# Mutating a minibinder against a single-stranded DNA-binding protein

The target was the single-stranded DNA-binding protein of an Actinomycetes bacterium.

Target sequence: MHKAHVNLVDLIGEVSEVPTEVTLPSGEEIIEIRLAVAPTGSAKSSLDVTVREKSLMRRARGLKVGNTIAVQGELRRRFWKSRGSISTRLDIEADSLEKVG

Starting binder sequence: FKMEIDEQTIFQDVKSPEQAKALFKEMRQSFKNEVAGFGITMRASDAHIDALAQEFADDFEEFQKTGKAGTKVYEVS

Predicted structure:
């Protein structure tokens, strides 16, 4: 029997901005990638990818706007309240990342 | 599909367990709608979502008693 739930997403998207290296307040370095995804061919949607693994970060640094990549990772939506309103963020924490074409 | 909720901050303006349940369902619906824009269909039975909403409301009742809550992850699919 398979598990009752799985948090594993495999997406193909186009890099829409130059990947950004970010140093978190903790001192941890990550790379953020903005993907454009248009699965129905109508409006493009953006999804953020967070890369923490050093080998994946090396791959991410080589990406350019317009590259197509396949990303596998865990999809999450975070919710918190700040200054009287609910804030939210949707991202994928990457487990794998490959340039496609 | 995971919802990570900072219950300490989210609960501060919640006034009842029933409001907590409604808020949880609104947050889950928002998540479902956003992933649908990427062509991803999030599925879960109403009973599963109701059970998670009850769990969230139970956490709210504990927050009312103690003033304390943490960050909790819910599997919503």
């Amino acid at each position: 029997m398979h598990k009752a739930h799985v948090n594993l997403v495999d997406l193909i998207g186009e890099v829409s901005e130059v990947p950004t290296e970010v140093t978190l307040p903790s001192g941890e370095e990550i790379i953020e990638i903005r993907l454009a995804v248009a699965p129905t061919g109508s409006a493009k949607s953006s999804l953020d990818v967070t890369v923490r693994e050093k080998s994946l970060m090396r791959r991410a640094r080589g990406l350019k706007v317009g590259n197509t990549i396949a990303v596998q990772g865990e999809l999450r939506r975070r919710f918190w309240k700040s200054r009287g309103s609910i804030s939210t963020r949707l991202d994928i924490e990457a487990d794998s990342l490959e340039k496609v074409g | 599909f995971k919802m990570e909720i900072d219950e300490q901050t989210i609960f501060q303006d919640v006034k009842s367990p029933e409001q907590a349940k409604a808020l949880f369902k609104e947050m889950r619906q928002s998540f479902k709608n956003e992933v649908a824009g990427f062509g991803i269909t999030m599925r879960a039975s109403d009973a599963h979502i109701d059970a998670l909403a009850q769990e969230f409301a139970d956490d709210f009742e504990e927050f009312q008693k103690t003033g304390k809550a943490g960050t909790k992850v819910y599997e919503v699919s």

Every structure and every change in binding described here was predicted by computation, and none was measured.

Variant 1. E4A/I5L/G37A changed three binder residues. In the first strand, Glu4 formed backbone hydrogen bonds with target Arg77 and Phe79 and lay against Arg78, while Ile5 touched target Phe79. Gly37, in the second helix, had no consistent partner. The variant scored below the starting design, which remained the baseline. It could not be placed reliably on the target, and the effects of the three mutations could not be separated.

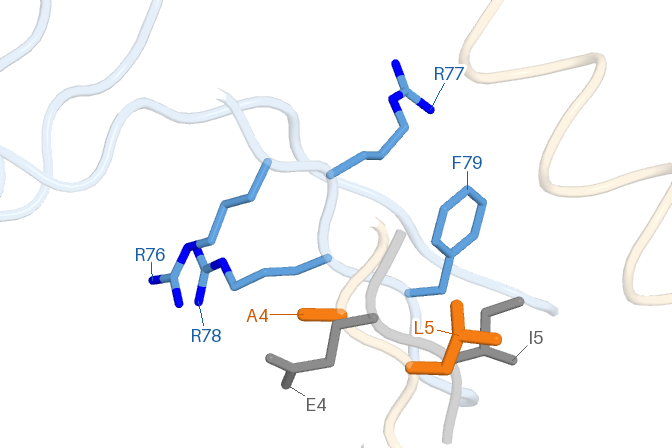
E4A and I5L near target Arg76, Arg77, Arg78 and Phe79, with old side chains in gray, new ones in orange and target residues in blue. Dashes in these pictures mark polar contacts in a single prediction; the description keeps to bonds found in a majority of the models.

Variant 2. F1W enlarged the binder's N-terminal residue, whose ring rested on target Leu75. The mutation was predicted to be deleterious and was dropped. No dependable binding mode emerged, perhaps because the larger indole was hard to accommodate just ahead of the paired strand.

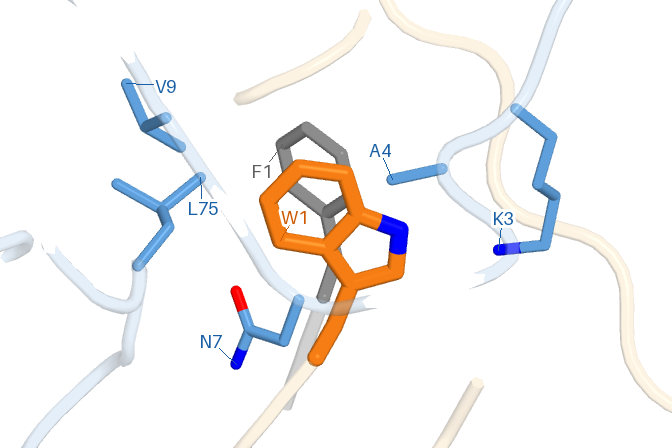
F1W near target Asn7, Val9 and Leu75.

Variant 3. M3V put a branched residue into the binder's first strand, where Met3 lay against target Phe79. It scored far below the baseline, and its position on the target was uncertain. Valine generally suits strands, but it may have been too short to reproduce methionine's contact with the aromatic ring.

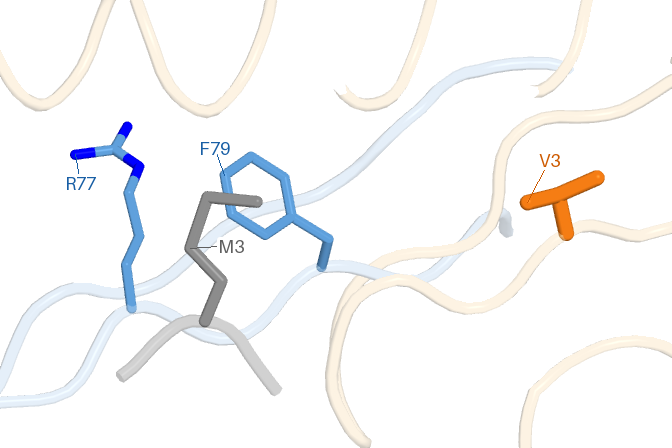
M3V laid onto the earlier design's pose, beside target Arg77 and Phe79.

Variant 4. M3D replaced the same binder methionine, the neighbor of target Phe79, with an acid. This was predicted to be strongly deleterious, again without a reliable complex. Although target Arg77 was nearby, a short, charged side chain was probably a poor substitute for a long, nonpolar one.

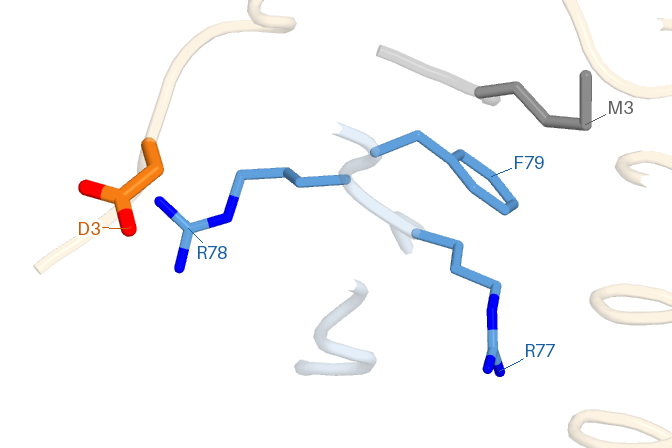
M3D superimposed on the earlier design's pose, with target Arg77, Arg78 and Phe79.

Variant 5. I5L, this time alone, shifted the branch point of a binder strand residue that touched target Phe79. The variant scored below the baseline and had no well-defined placement, so this mutation could have sufficed for the loss in variant 1. Because the two residues are isomers, the likely cause was shape or leucine's weaker preference for strands.

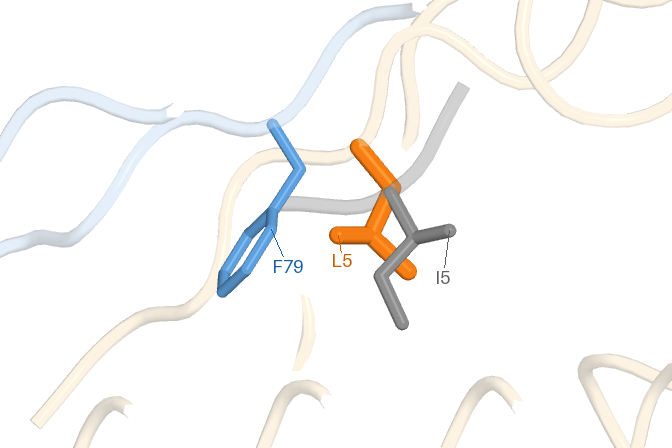
I5L beside target Phe79.

Variant 6. S30D added a negative charge to the binder's second helix, where Ser30 only grazed target Arg77. It was predicted to be beneficial and became the baseline. Asp30 formed a salt bridge with Arg77, and binder Glu34, a helical turn away, now lay against the same arginine. A second carboxylate near that positive charge plausibly explained the gain.

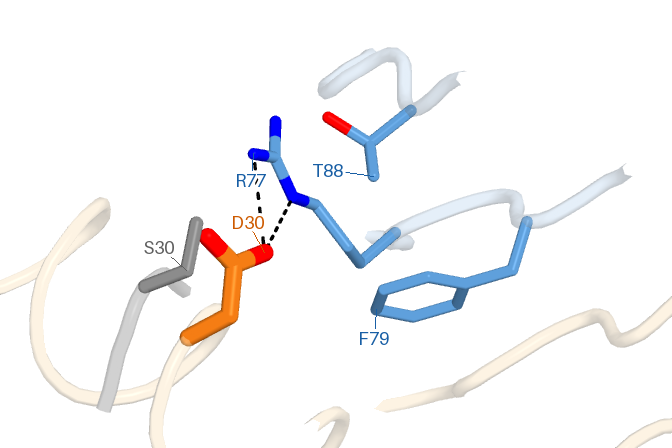
S30D with target Arg77, Phe79 and Thr88.

Variant 7. I10F introduced a ring into the binder's first helix, where Ile10 nestled among target Phe79, Trp80 and Ile86. The result fell far below the S30D baseline. No trustworthy complex was obtained, suggesting that this hydrophobic patch had room for isoleucine but not for a larger, rigid side chain.

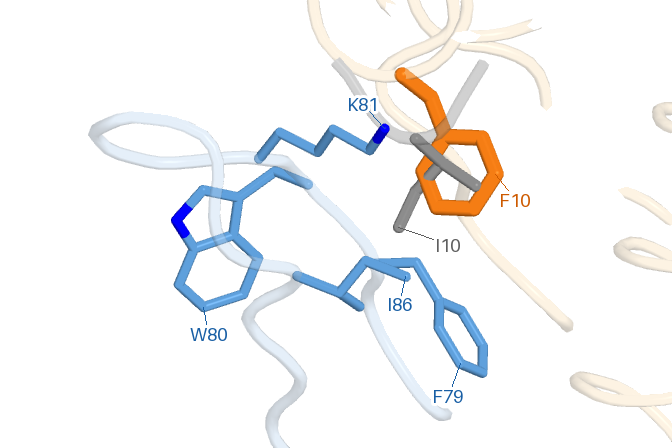
I10F among target Phe79, Trp80, Lys81 and Ile86.

Variant 8. E7L exchanged an acid for a nonpolar residue in the binder's first helix, at a site with no persistent target contact. The mutation was predicted to be neutral and was not kept. Leu7 found no partner either, which probably explained why so different a side chain mattered so little.

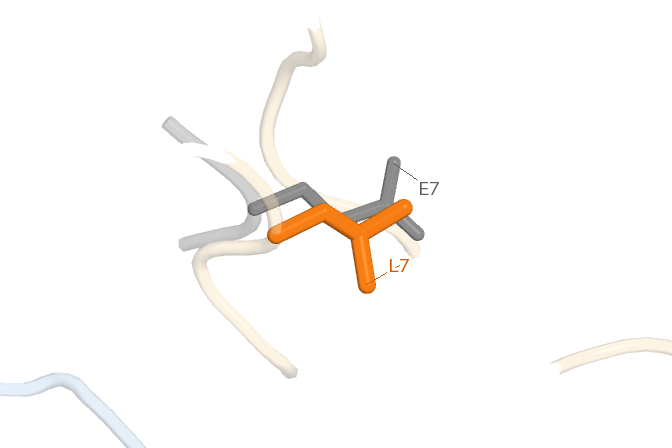
E7L, with no target residue near enough to be drawn.

Variant 9. F31Q placed a polar amide in the binder's second helix, where Phe31 sat against target Leu75, Arg76, Arg77 and Leu90. It was predicted to be strongly deleterious, and the binder could no longer be positioned with confidence. The ring had presumably covered the leucines and the nonpolar stems of the arginines in a way that glutamine could not.

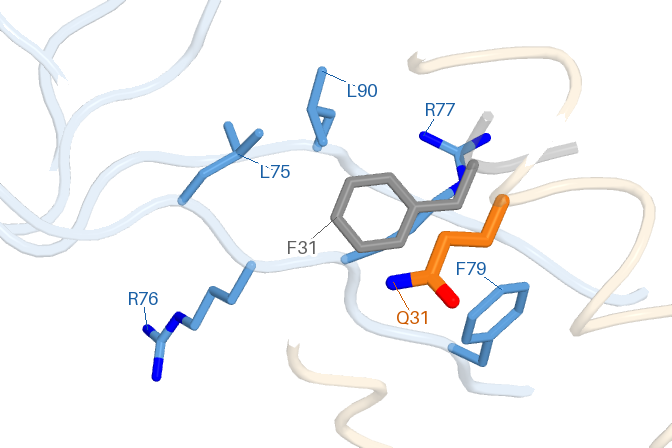
F31Q with target Leu75, Arg76, Arg77, Phe79 and Leu90.

Variant 10. G37M added a long side chain to the binder's second helix, where Gly37 brushed target Pro39. It scored below the baseline and was discarded. Met37 made no lasting target contact, and although binder Phe1 gained packing against target Asn7, the salt bridge from binder Asp30 to target Arg77 disappeared. The added bulk may have nudged the helix while contributing nothing itself.

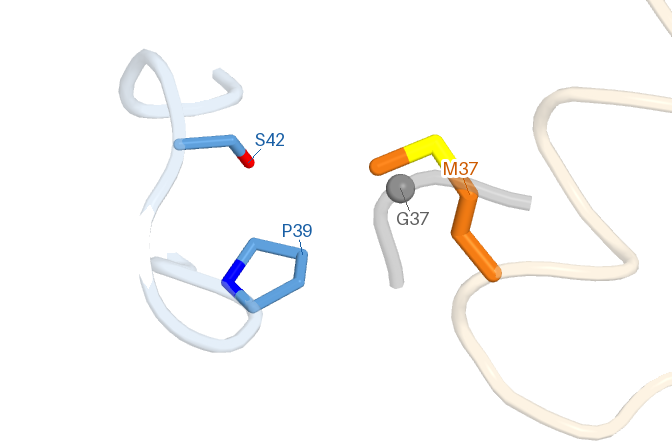
G37M near target Pro39 and Ser42.

Variant 11. I5Y put an aromatic residue in the binder's first strand, in place of the isoleucine touching target Phe79. This variant scored far below the baseline and lacked a credible bound arrangement. Together with I5L, it suggested that the site preferred the compact, beta-branched shape of isoleucine.

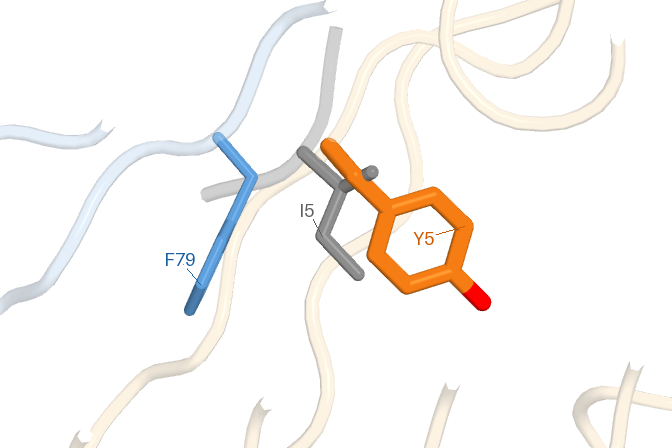
I5Y beside target Phe79.

Variant 12. F1P replaced the binder's terminal phenylalanine, which lay on target Leu75 and made a backbone hydrogen bond to target Asn7. The variant scored above the baseline and took its place, carrying S30D along. Pro1 only skimmed those two residues, while binder Asp30 lost its salt bridge to target Arg77 and binder Glu34 lost its packing there. The contacts did not explain the improvement.

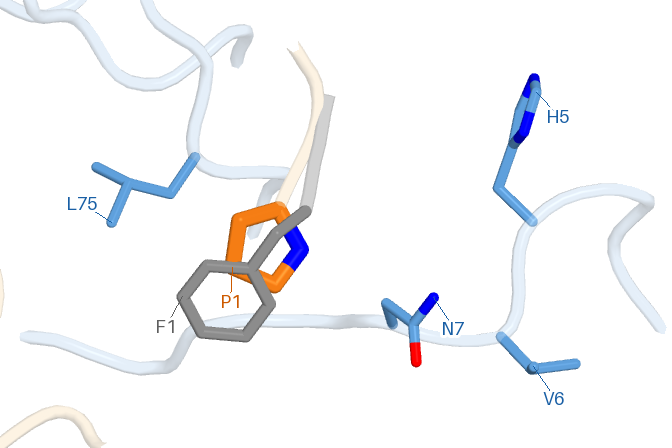
F1P near target His5, Val6, Asn7 and Leu75.

Variant 13. P1F/H48S/S77E altered binder Pro1, in light contact with target Asn7 and Leu75, and two binder residues without regular target partners: His48 in the third helix and Ser77 at the C-terminus. The combination was predicted to be deleterious and was set aside. Phe1 settled on Leu75, while Ser48 and Glu77 remained unengaged. Binder Asp30 and Glu34 recovered their lost contacts with target Arg77, and binder Ile10 reached target Lys81. These gains did not account for the decline, although undoing F1P was a plausible contributor.

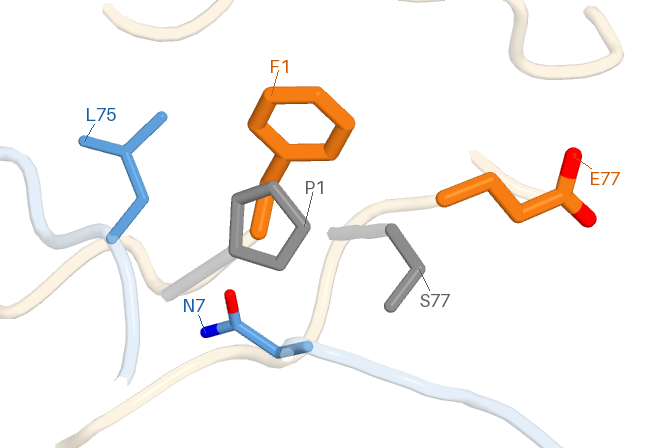
P1F and S77E, with target Asn7 and Leu75.

Variant 14. M27L/V35A/E75P changed two residues of the binder's second helix, Met27 and Val35, which touched target Phe79 and Leu75 respectively. It also replaced Glu75 of the binder's second strand, which lay against target Asn7 and hydrogen-bonded to it. The variant scored far above the baseline, and all three mutations were carried forward. Leu27 stayed on target Phe79, whereas Ala35 and Pro75 made only glancing contact with target Leu75 and His5 respectively. Elsewhere, binder Pro1 closed onto target Asn7, binder Glu4 onto target Arg76, and binder Ile40 onto target Val9. Smaller side chains may have let the binder seat more closely, but no single mutation could be credited.

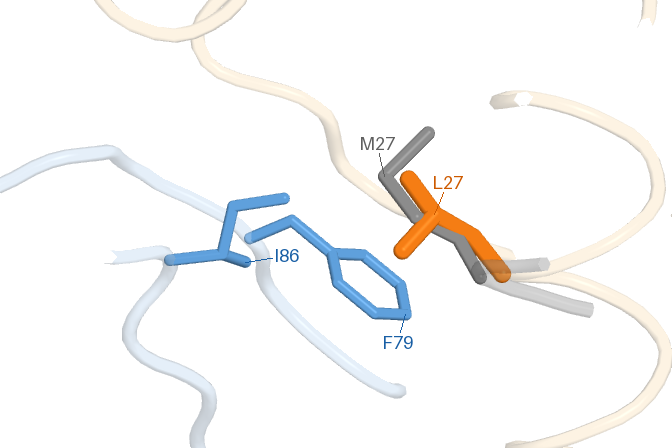
M27L with target Phe79 and Ile86.

Variant 15. P1F/L27M/N33S involved binder Pro1, now resting on target Asn7 and Leu75, and two residues of the binder's second helix: Leu27, against target Phe79, and Asn33, with no stable contact. It scored below the new baseline and was not retained. Phe1 touched target Asn7, Val9 and Leu75 and made a backbone hydrogen bond to Glu74. Met27 kept the Phe79 contact, and Ser33 made none. Binder Asp30 bridged to target Arg77 and touched Phe79, while the packing of binder Glu34 moved from target Leu90 to Arg77. Phe1 was the suspect shared with variant 13, though neither variant isolated it.

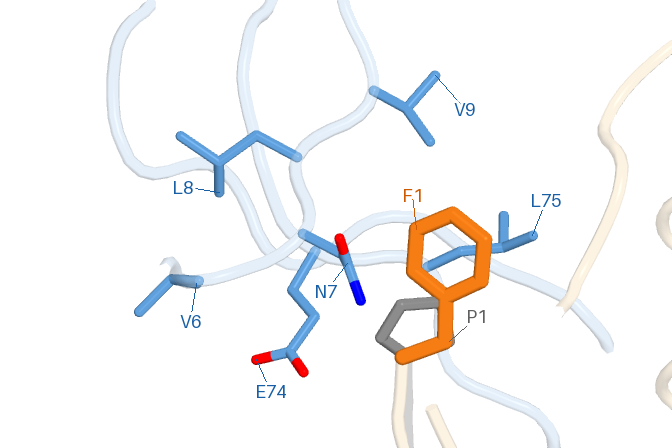
P1F near target Asn7, Val9, Glu74 and Leu75.

Variant 16. T9S/L27M/T66K changed one residue in each binder helix. Thr9 lay against target Lys81 and hydrogen-bonded to its backbone, binder Leu27 touched target Phe79, and binder Thr66 had no regular partner. The set was predicted to be neutral, so the baseline stood. Ser9 and Met27 preserved the earlier contacts, and Lys66 added none. A hydroxyl therefore seemed sufficient at position 9, and leucine at position 27 was unlikely to explain variant 14 alone, unless opposing effects had cancelled here.

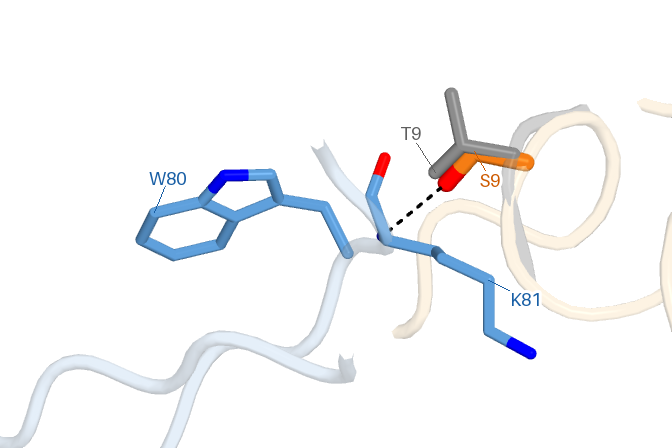
T9S beside target Trp80 and Lys81.

Variant 17. P1F alone replaced the binder's terminal proline, which rested on target Asn7 and Leu75. It was predicted to be deleterious, and proline stayed. Phe1 made the same contacts as in variant 15. Binder Ile10 gained target Lys81, and binder Asp30 and Glu34 regained their salt bridge and packing with target Arg77, but binder Ile5 lost target Phe79. A bulky terminus may have disturbed the strand's seating, which would also fit F1W, although the contacts did not settle the cause.

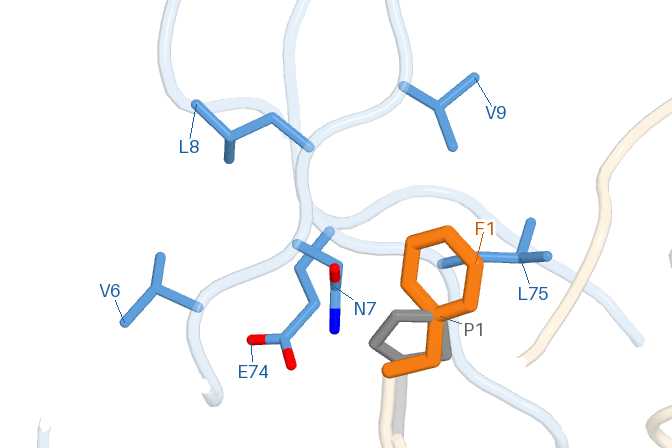
P1F with target Val6, Asn7, Leu8, Val9, Glu74 and Leu75.

The best design was variant 14, which carried F1P/M27L/S30D/V35A/E75P. It scored far above the starting design, and its interface was predicted with confidence.

Final binder sequence: PKMEIDEQTIFQDVKSPEQAKALFKELRQDFKNEAAGFGITMRASDAHIDALAQEFADDFEEFQKTGKAGTKVYPVS

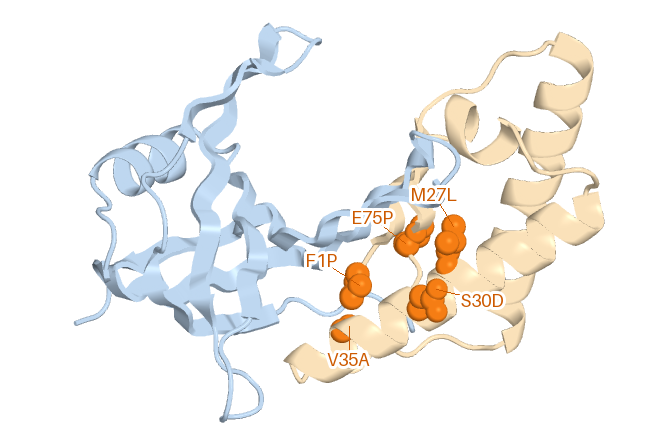
The final complex, with the target in pale blue, the binder in pale orange and side chains that differ from the start as orange spheres.

Against this target, the predictions favored a binder strand whose residues 2, 4 and 6 paired through their backbones with target Leu75, Arg77 and Phe79. Around target Phe79, they favored well-fitted nonpolar binder side chains: methionine at 3, isoleucine at 5 and 10, and leucine or probably methionine at 27. Binder Phe31 covered target Leu75 and Leu90, and binder Phe38 and Ile40, neither of them varied, extended that surface toward target Leu47 and Val9.

Polar contacts completed the modelled interface. Binder Glu4, Asp13 and Glu34 paired with target Arg76, Lys81 and Arg77 respectively, binder Lys2 paired with target Glu93, and a small hydroxyl residue suited binder position 9. Aspartate was favored over serine at binder position 30 when introduced, although its salt bridge did not persist. The predictions also preferred Pro1 and, as a group, Leu27, Ala35 and Pro75 in the binder. They disfavored aromatic residues at 1, 5 and 10, leucine at 5, valine or aspartate at 3, glutamine at 31 and methionine at 37, and added contacts alone were no assurance of better predicted binding.